The target is ribosomal silencing factor RsfS.

Target sequence: MKEDTENLKDFILECLKGKKATQIECMELNVAVPFADYMIFASGRSVKNIRAIAEHVTLQLKHEMNLNANFEGAEGSDWVLIDAGDVVVHLFHPETREQLKLEALWKRRNSDASSGSDG

Starting nanobody sequence: QVQLVESGGGLVQAGGSLRLSCAASGRTFIPYYMGWFRQAPGKERDIVAAISWSGSRTYYADSVKGRFTISRDNAKNTVYLQMNSLKPEDTAVYYCNAGIVDPLYPSEDDSWGQGTQVTVSS

Predicted structure:
């Protein structure tokens, strides 16, 4: 059953919405041996806001889901990653998100990997 | 673009150990799965080990499970492969790989290092 992964994804999306993250996009990963099932992209208003959102999501995962997520990003970073196992979240400052275009790259590579997968 | 430089290869007797390093430069390391592949002469390049961007998840080929350990230090933008109990069949050029989507099936957009030779004598 994928029900726990779907619940985790939906919980994280609600946390992000509650903390007023913007441009929230979710992509299901369809590769042969994924390290995650979903990738979520979202923006914060500032470096401090991004970190506050990430800390909130991490605390909510621990409190409500009893899940210890990994939180990566240097202090002052305009790009932070939350690794919640089946779900991974990228949080960006909007200018950094526009410059990096990782979401578009992931969409292209996810499609390419799916076509080459044995299932 | 990320540039990858491997080091730590060499000649070692069977049963010995080596530690490979892969230094990444350019963009931040965070969005990449990192992996080690190897290629013996006349063979295809095969996956050895892979690690998620946070280090929380790893993959090992069956032939190396229990003997090799992949790790990463994101503060140093470096990935390591600790190779213990080495066997002659581990002889190959070892390549560091940085990929985004599928650690088992690299694409043309992945970044590769130049390779480091590992030779295990019996």
């Amino acid at each position: 059953m994928k029900e726990d992964t779907e619940n985790l994804k939906d919980f994280i999306l609600e946390c992000l919405k509650g903390k007023k993250a913007t441009q929230i996009e979710c992509m299901e990963l369809n590769v042969a041996v994924p390290f995650a099932d979903y990738m979520i992209f979202a923006s914060g208003r500032s470096v401090k806001n991004i970190r506050a959102i990430a800390e909130h999501v991490t605390l909510q995962l621990k409190h409500e889901m009893n899940l210890n997520a990994n939180f990566e990003g240097a202090e002052g970073s305009d790009w932070v990653l939350i690794d919640a196992g089946d779900v991974v979240v990228h949080l960006f400052h909007p200018e950094t998100r526009e410059q990096l275009k990782l979401e578009a790259l992931w969409k292209r590579r996810n499609s390419d990997a799916s076509s080459g997968s044995d299932g | 673009q990320v540039q990858l430089v491997e080091s730590g290869g060499g000649l070692v007797q069977a049963g010995g150990s080596l530690r490979l390093s892969c230094a990444a430069s350019g963009r931040t390391f965070i969005p990449y799965y990192m992996g080690w592949f190897r290629q013996a002469p006349g063979k295809e390049r095969d996956i050895v080990a892979a690690i998620s961007w946070s280090g929380s998840r790893t993959y090992y080929a069956d032939s190396v499970k229990g003997r090799f350990t992949i790790s990463r230090d994101n503060a140093k933008n470096t990935v390591y492969l600790q190779m213990n109990s080495l066997k002659p069949e581990d002889t190959a050029v070892y390549y560091c790989n940085a990929g985004i989507v599928d650690p088992l099936y690299p694409s043309e957009d992945d970044s590769w290092g130049q390779g480091t030779q590992v030779t295990v004598s019996s």

All structures and binding effects described here are computed, not measured experimentally.

The first mutant is S54N/R57M/Y59D. In the starting binder, S54 hydrogen-bonds to target D83, Y59 rests on target F35, and R57 lies against F35, hydrogen-bonds to its backbone and forms a salt bridge with target D86. The mutations yield a binder predicted to grip the target far less firmly. No reliable pose emerges. Losing the polar anchors and adding a carboxylate near acidic target residues may both hurt. The starting design remains the current lead.

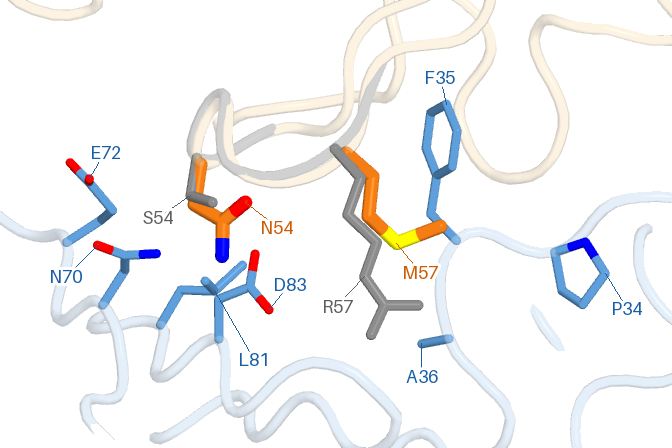
R57M and S54N laid onto the earlier pose near target F35 and D83, with old side chains gray, new ones orange and target residues blue. These views use one predicted model apiece and draw its polar contacts as dashes; the text counts only contacts that most of the models share.

Y33W/S107Q replaces a tyrosine touching target F35 and a serine grazing target R109. Introducing the pair leaves predicted affinity about unchanged. The pose shifts, and W33 spans target V33, P34 and F35, hydrogen-bonding to the V33 backbone. Binder S52 and P103 lose F35, perhaps cancelling the gains. Neither mutation is kept.

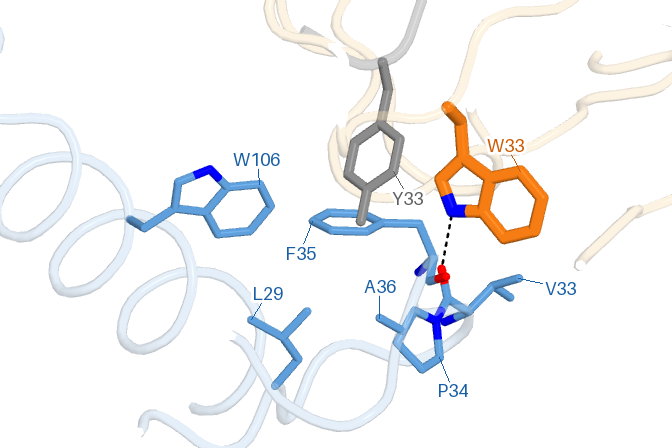
Y33W beside target V33, P34 and F35.

R27A/Y105W changes two residues with no lasting target contact. Predicted binding is improved, and this mutant becomes the current lead. A27 remains unengaged, while the W105 backbone hydrogen-bonds to target R109. Binder Y32 and D102 gain hydrogen bonds to the backbones of target F35 and A32, respectively. The tryptophan may seat CDR3 better, though its effect cannot be separated from R27A.

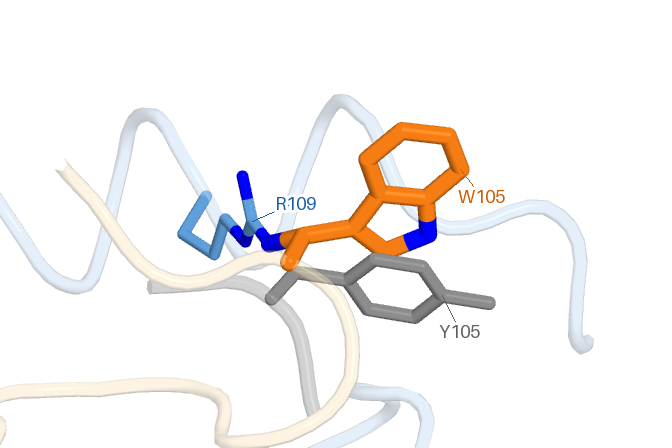
Y105W near target R109, with the old binder laid onto the new pose.

I30K/L104V alters an isoleucine lying against target W79 and L81 and a leucine against target A32 and V33. The resulting binder is expected to hold less firmly than the current lead and is dropped. V104 retains both partners, but K30 only brushes target E72, G73 and A74, and binder D102 loses its bond to target A32. Lost hydrophobic packing at position 30 is a plausible cause.

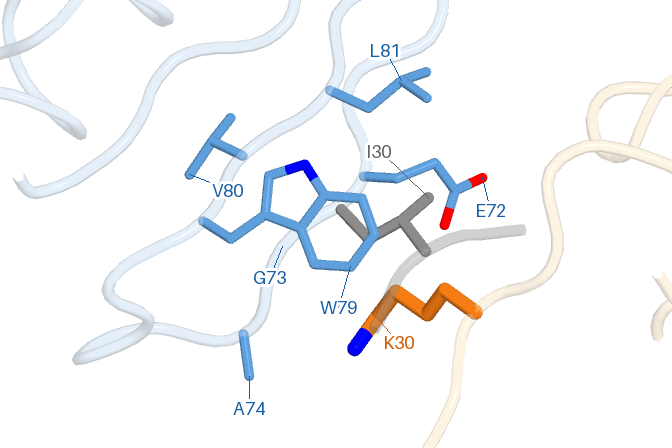
I30K among target E72, G73, W79 and L81.

R57Q/Y59G/L104F replaces the arginine linking target F35 and D86, the tyrosine on target V33 and F35, and the leucine on target A32 and V33. Introducing them sharply decreases predicted affinity, so none is kept. The binder cannot be placed with confidence. Glutamine cannot form the salt bridge and glycine offers no ring for packing, either of which could matter.

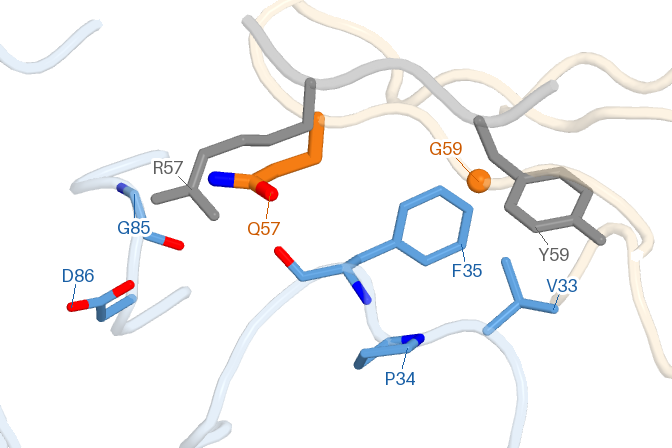
R57Q and Y59G near target V33, F35 and D86.

F29Q/Y32G changes two CDR1 aromatics. F29 touches target W79, while Y32 contacts target F35, M39 and W106 and hydrogen-bonds to the target backbone at F35 and A36. Computed binding is severely impaired, and the current lead stands. There is no dependable pose, but removing both rings probably leaves a broad hydrophobic surface uncovered.

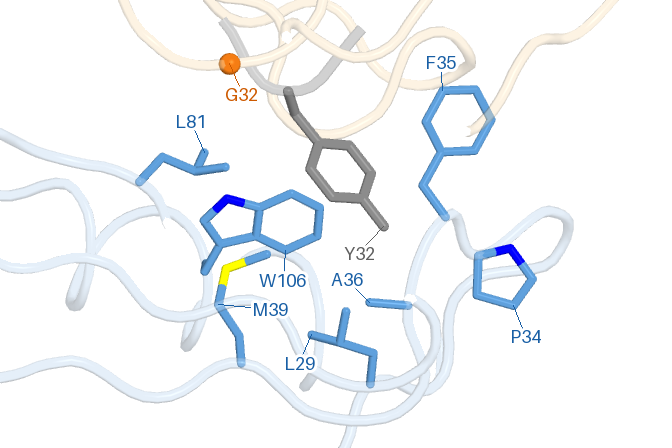
Y32G near target F35, A36, M39 and W106.

P31Y replaces a CDR1 proline that has no steady partner. It yields a binder predicted to grip about as firmly as the current lead, and is not adopted. In a shifted pose, Y31 lies on target G73 and W79 and hydrogen-bonds to S77 and the W79 backbone. Binder I30 loses target W79 and L81, and Y32 loses its bond to target F35, suggesting an even trade.

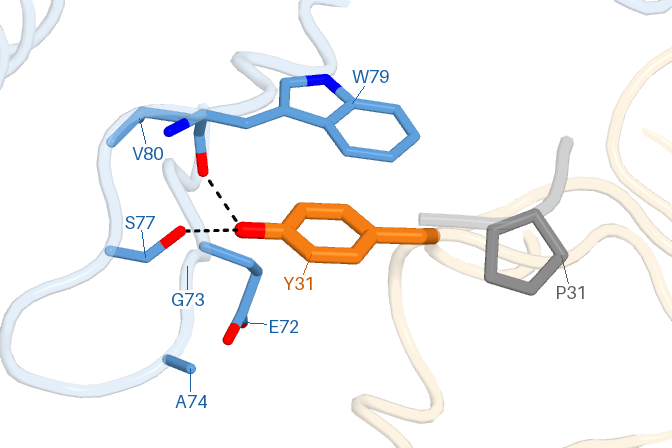
P31Y beside target G73, S77 and W79.

R57K/L104G changes the arginine on target F35 and D86 and the leucine on target A32 and V33. Introducing both leaves modelled affinity essentially unchanged, and the current lead stays. K57 reproduces the arginine's packing, hydrogen bond and salt bridge, while G104 hardly reaches the target. This suggests that either long, positive side chain serves at 57 and that binder L104 contributes little.

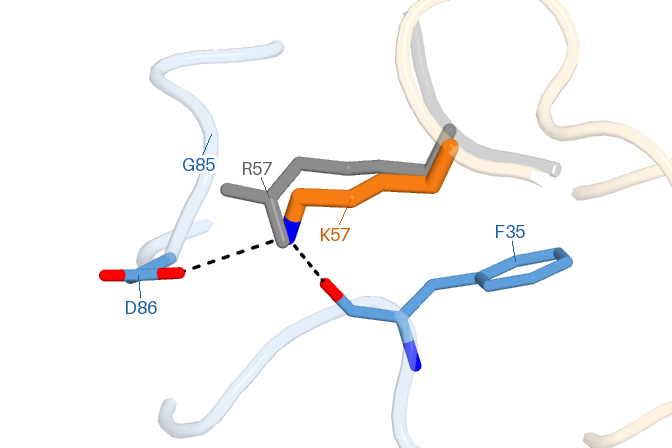
R57K beside target F35, G85 and D86.

F29M/I30L/S54D alters F29, which touches target W79; I30, which touches W79 and L81; and S54, which hydrogen-bonds to target D83. Predicted binding is greatly impaired, and the mutant is discarded. No trustworthy pose is available. Repulsion between binder D54 and target D83 is a likely contributor, although the CDR1 mutations may also disturb packing.

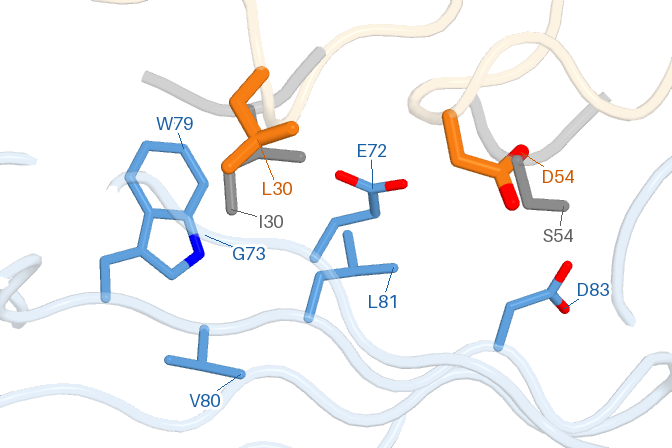
I30L and S54D near target W79, L81 and D83.

Y33W/R57M changes two residues resting on target F35, the arginine also pairing with target D86. This yields a binder expected to grip far less firmly than the current lead, which is retained. The pose is uncertain. Since Y33W is tolerated in an earlier mutant, suspicion falls on M57, which can supply neither the salt bridge nor the hydrogen bond to the F35 backbone.

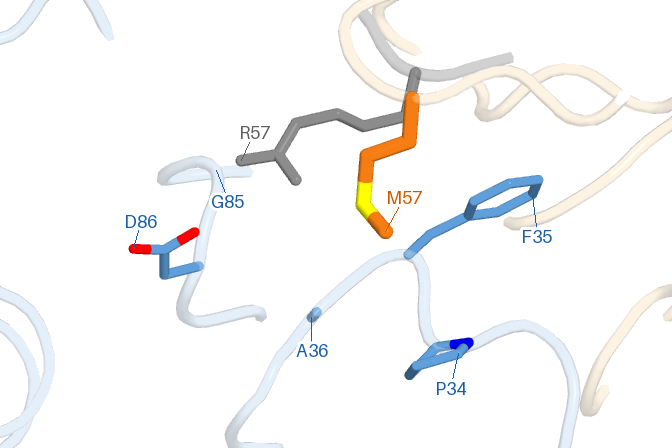
R57M laid onto the earlier pose near target F35 and D86.

P31Y/W53A/S107N replaces a tryptophan touching target E72, along with the unengaged P31 and S107. Introducing them increases predicted affinity, and all three enter the current lead. The pose shifts, with Y31 again engaging target G73, S77 and W79, A53 skimming target L81, and N107 staying free. Binder Y33 gains target W106, D102 gains target F35, and R57 bonds to the target P34 backbone. Because P31Y alone is neutral, its companions appear to matter, perhaps because the smaller A53 lets the loops settle.

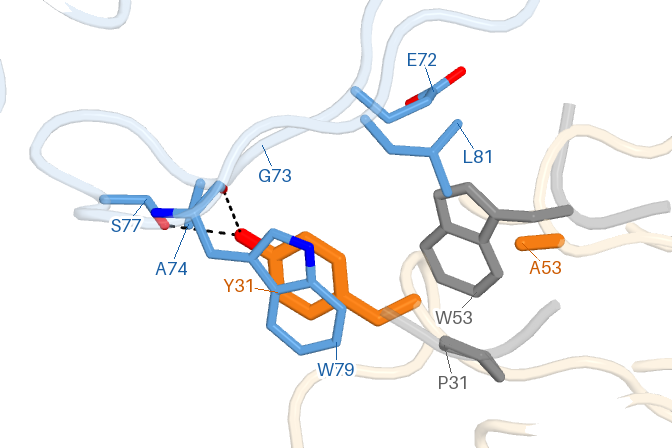
P31Y and W53A near target E72, S77, W79 and L81.

I100E changes a CDR3 isoleucine lying against target L102. Binding under I100E is predicted to be impaired, so isoleucine stays. E100 contacts target L105 instead, and binder P103 picks up target F35. A charged carboxylate probably fits poorly among the leucines of this target helix.

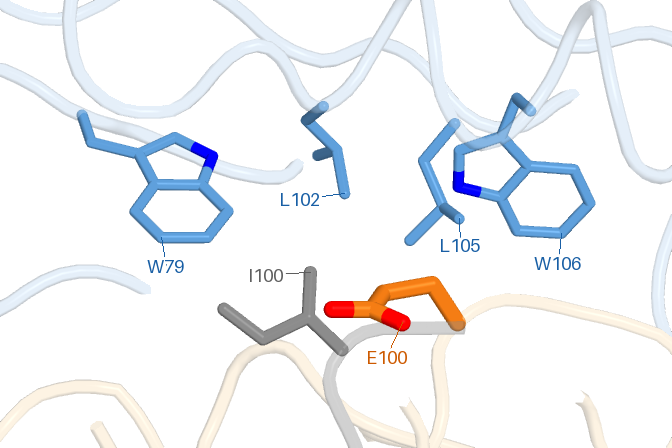
I100E near target W79, L102, L105 and W106.

I30V/S56R alters an isoleucine now touching target E72 and G73 and a serine hydrogen-bonded to target D83. The pair yields a binder modelled to grip more firmly, which becomes the current lead. V30 keeps only E72. R56 forms a salt bridge with D83, lies along target G85, and hydrogen-bonds to target N70 and the backbones of N68 and D83. This network likely explains the gain, though S56R is not tested alone.

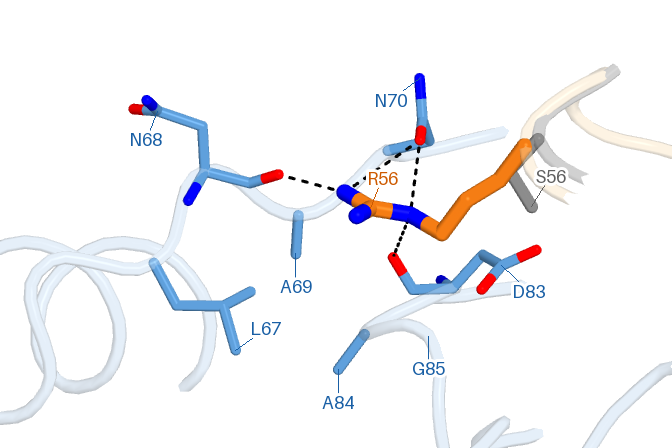
S56R among target N68, N70, D83 and G85.

W105Y replaces the binder tryptophan that now covers target L105, R108, R109 and D112 and hydrogen-bonds to D112. Introducing it leaves computed affinity about the same, and tryptophan is kept. Y105 touches target R109, D112 and A113 without that hydrogen bond, while binder D102 gains R109. Either ring seems adequate in this pose.

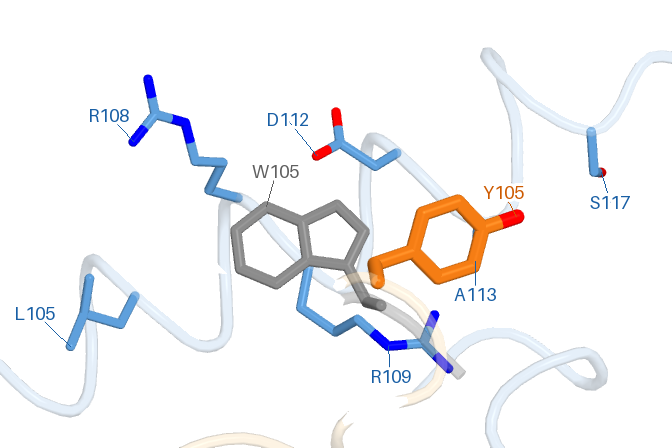
W105Y beside target R108, R109, D112 and A113.

I100L changes the isoleucine that now contacts target W79, L102 and L105. Predicted binding is improved, making this mutant the current lead. L100 keeps W79 and L102, and its backbone hydrogen-bonds to target W106. Binder E108 also gains a salt bridge with target R108. Leucine's different branching may let CDR3 sit better against the helix while keeping the contact hydrophobic.

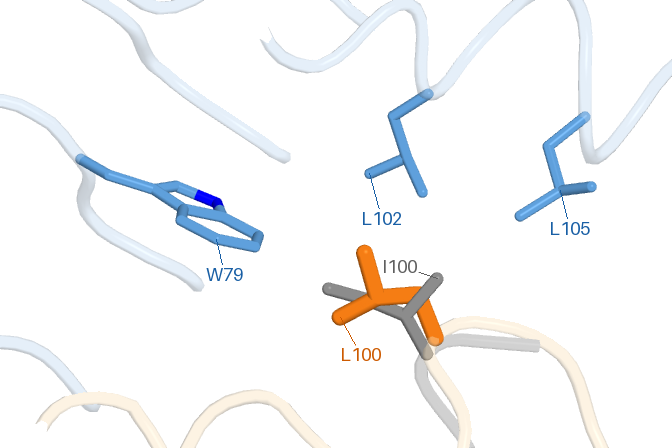
I100L beside target W79, L102 and L105.

The best design overall carries R27A/I30V/P31Y/W53A/S56R/I100L/Y105W/S107N. It has a confidently modelled interface and is predicted to bind far better than the start.

Final sequence: QVQLVESGGGLVQAGGSLRLSCAASGATFVYYYMGWFRQAPGKERDIVAAISASGRRTYYADSVKGRFTISRDNAKNTVYLQMNSLKPEDTAVYYCNAGLVDPLWPNEDDSWGQGTQVTVSS

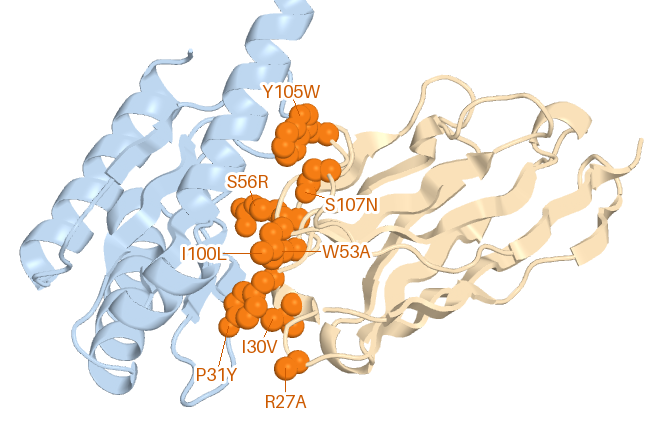
The final complex, with the target pale blue, the binder pale orange and side chains that differ from the start as orange spheres.

The predictions favor a binder that surrounds target F35, here with Y33, A50, S52, R57 and D102, and meets the nearby acidic patch with positive charge. In CDR2, that means arginine or lysine at 57 for target D86, arginine at 56 for target N70 and D83, and serine at 54 to hydrogen-bond to D83. Near target W79, they favor tyrosine at binder position 31, in the company of A53 and N107. Along the target helix from L102 to D112, they favor leucine at binder position 100, supported by V101, an aromatic ring at 105, and acidic D102 and E108 facing target R109 and R108.

The predictions disfavor glutamate at binder position 100. On the less direct evidence of combined mutations, they also argue against a neutral residue at 57, aspartate or asparagine at 54, lysine at 30, and removing the aromatic rings at 29, 32 and 59.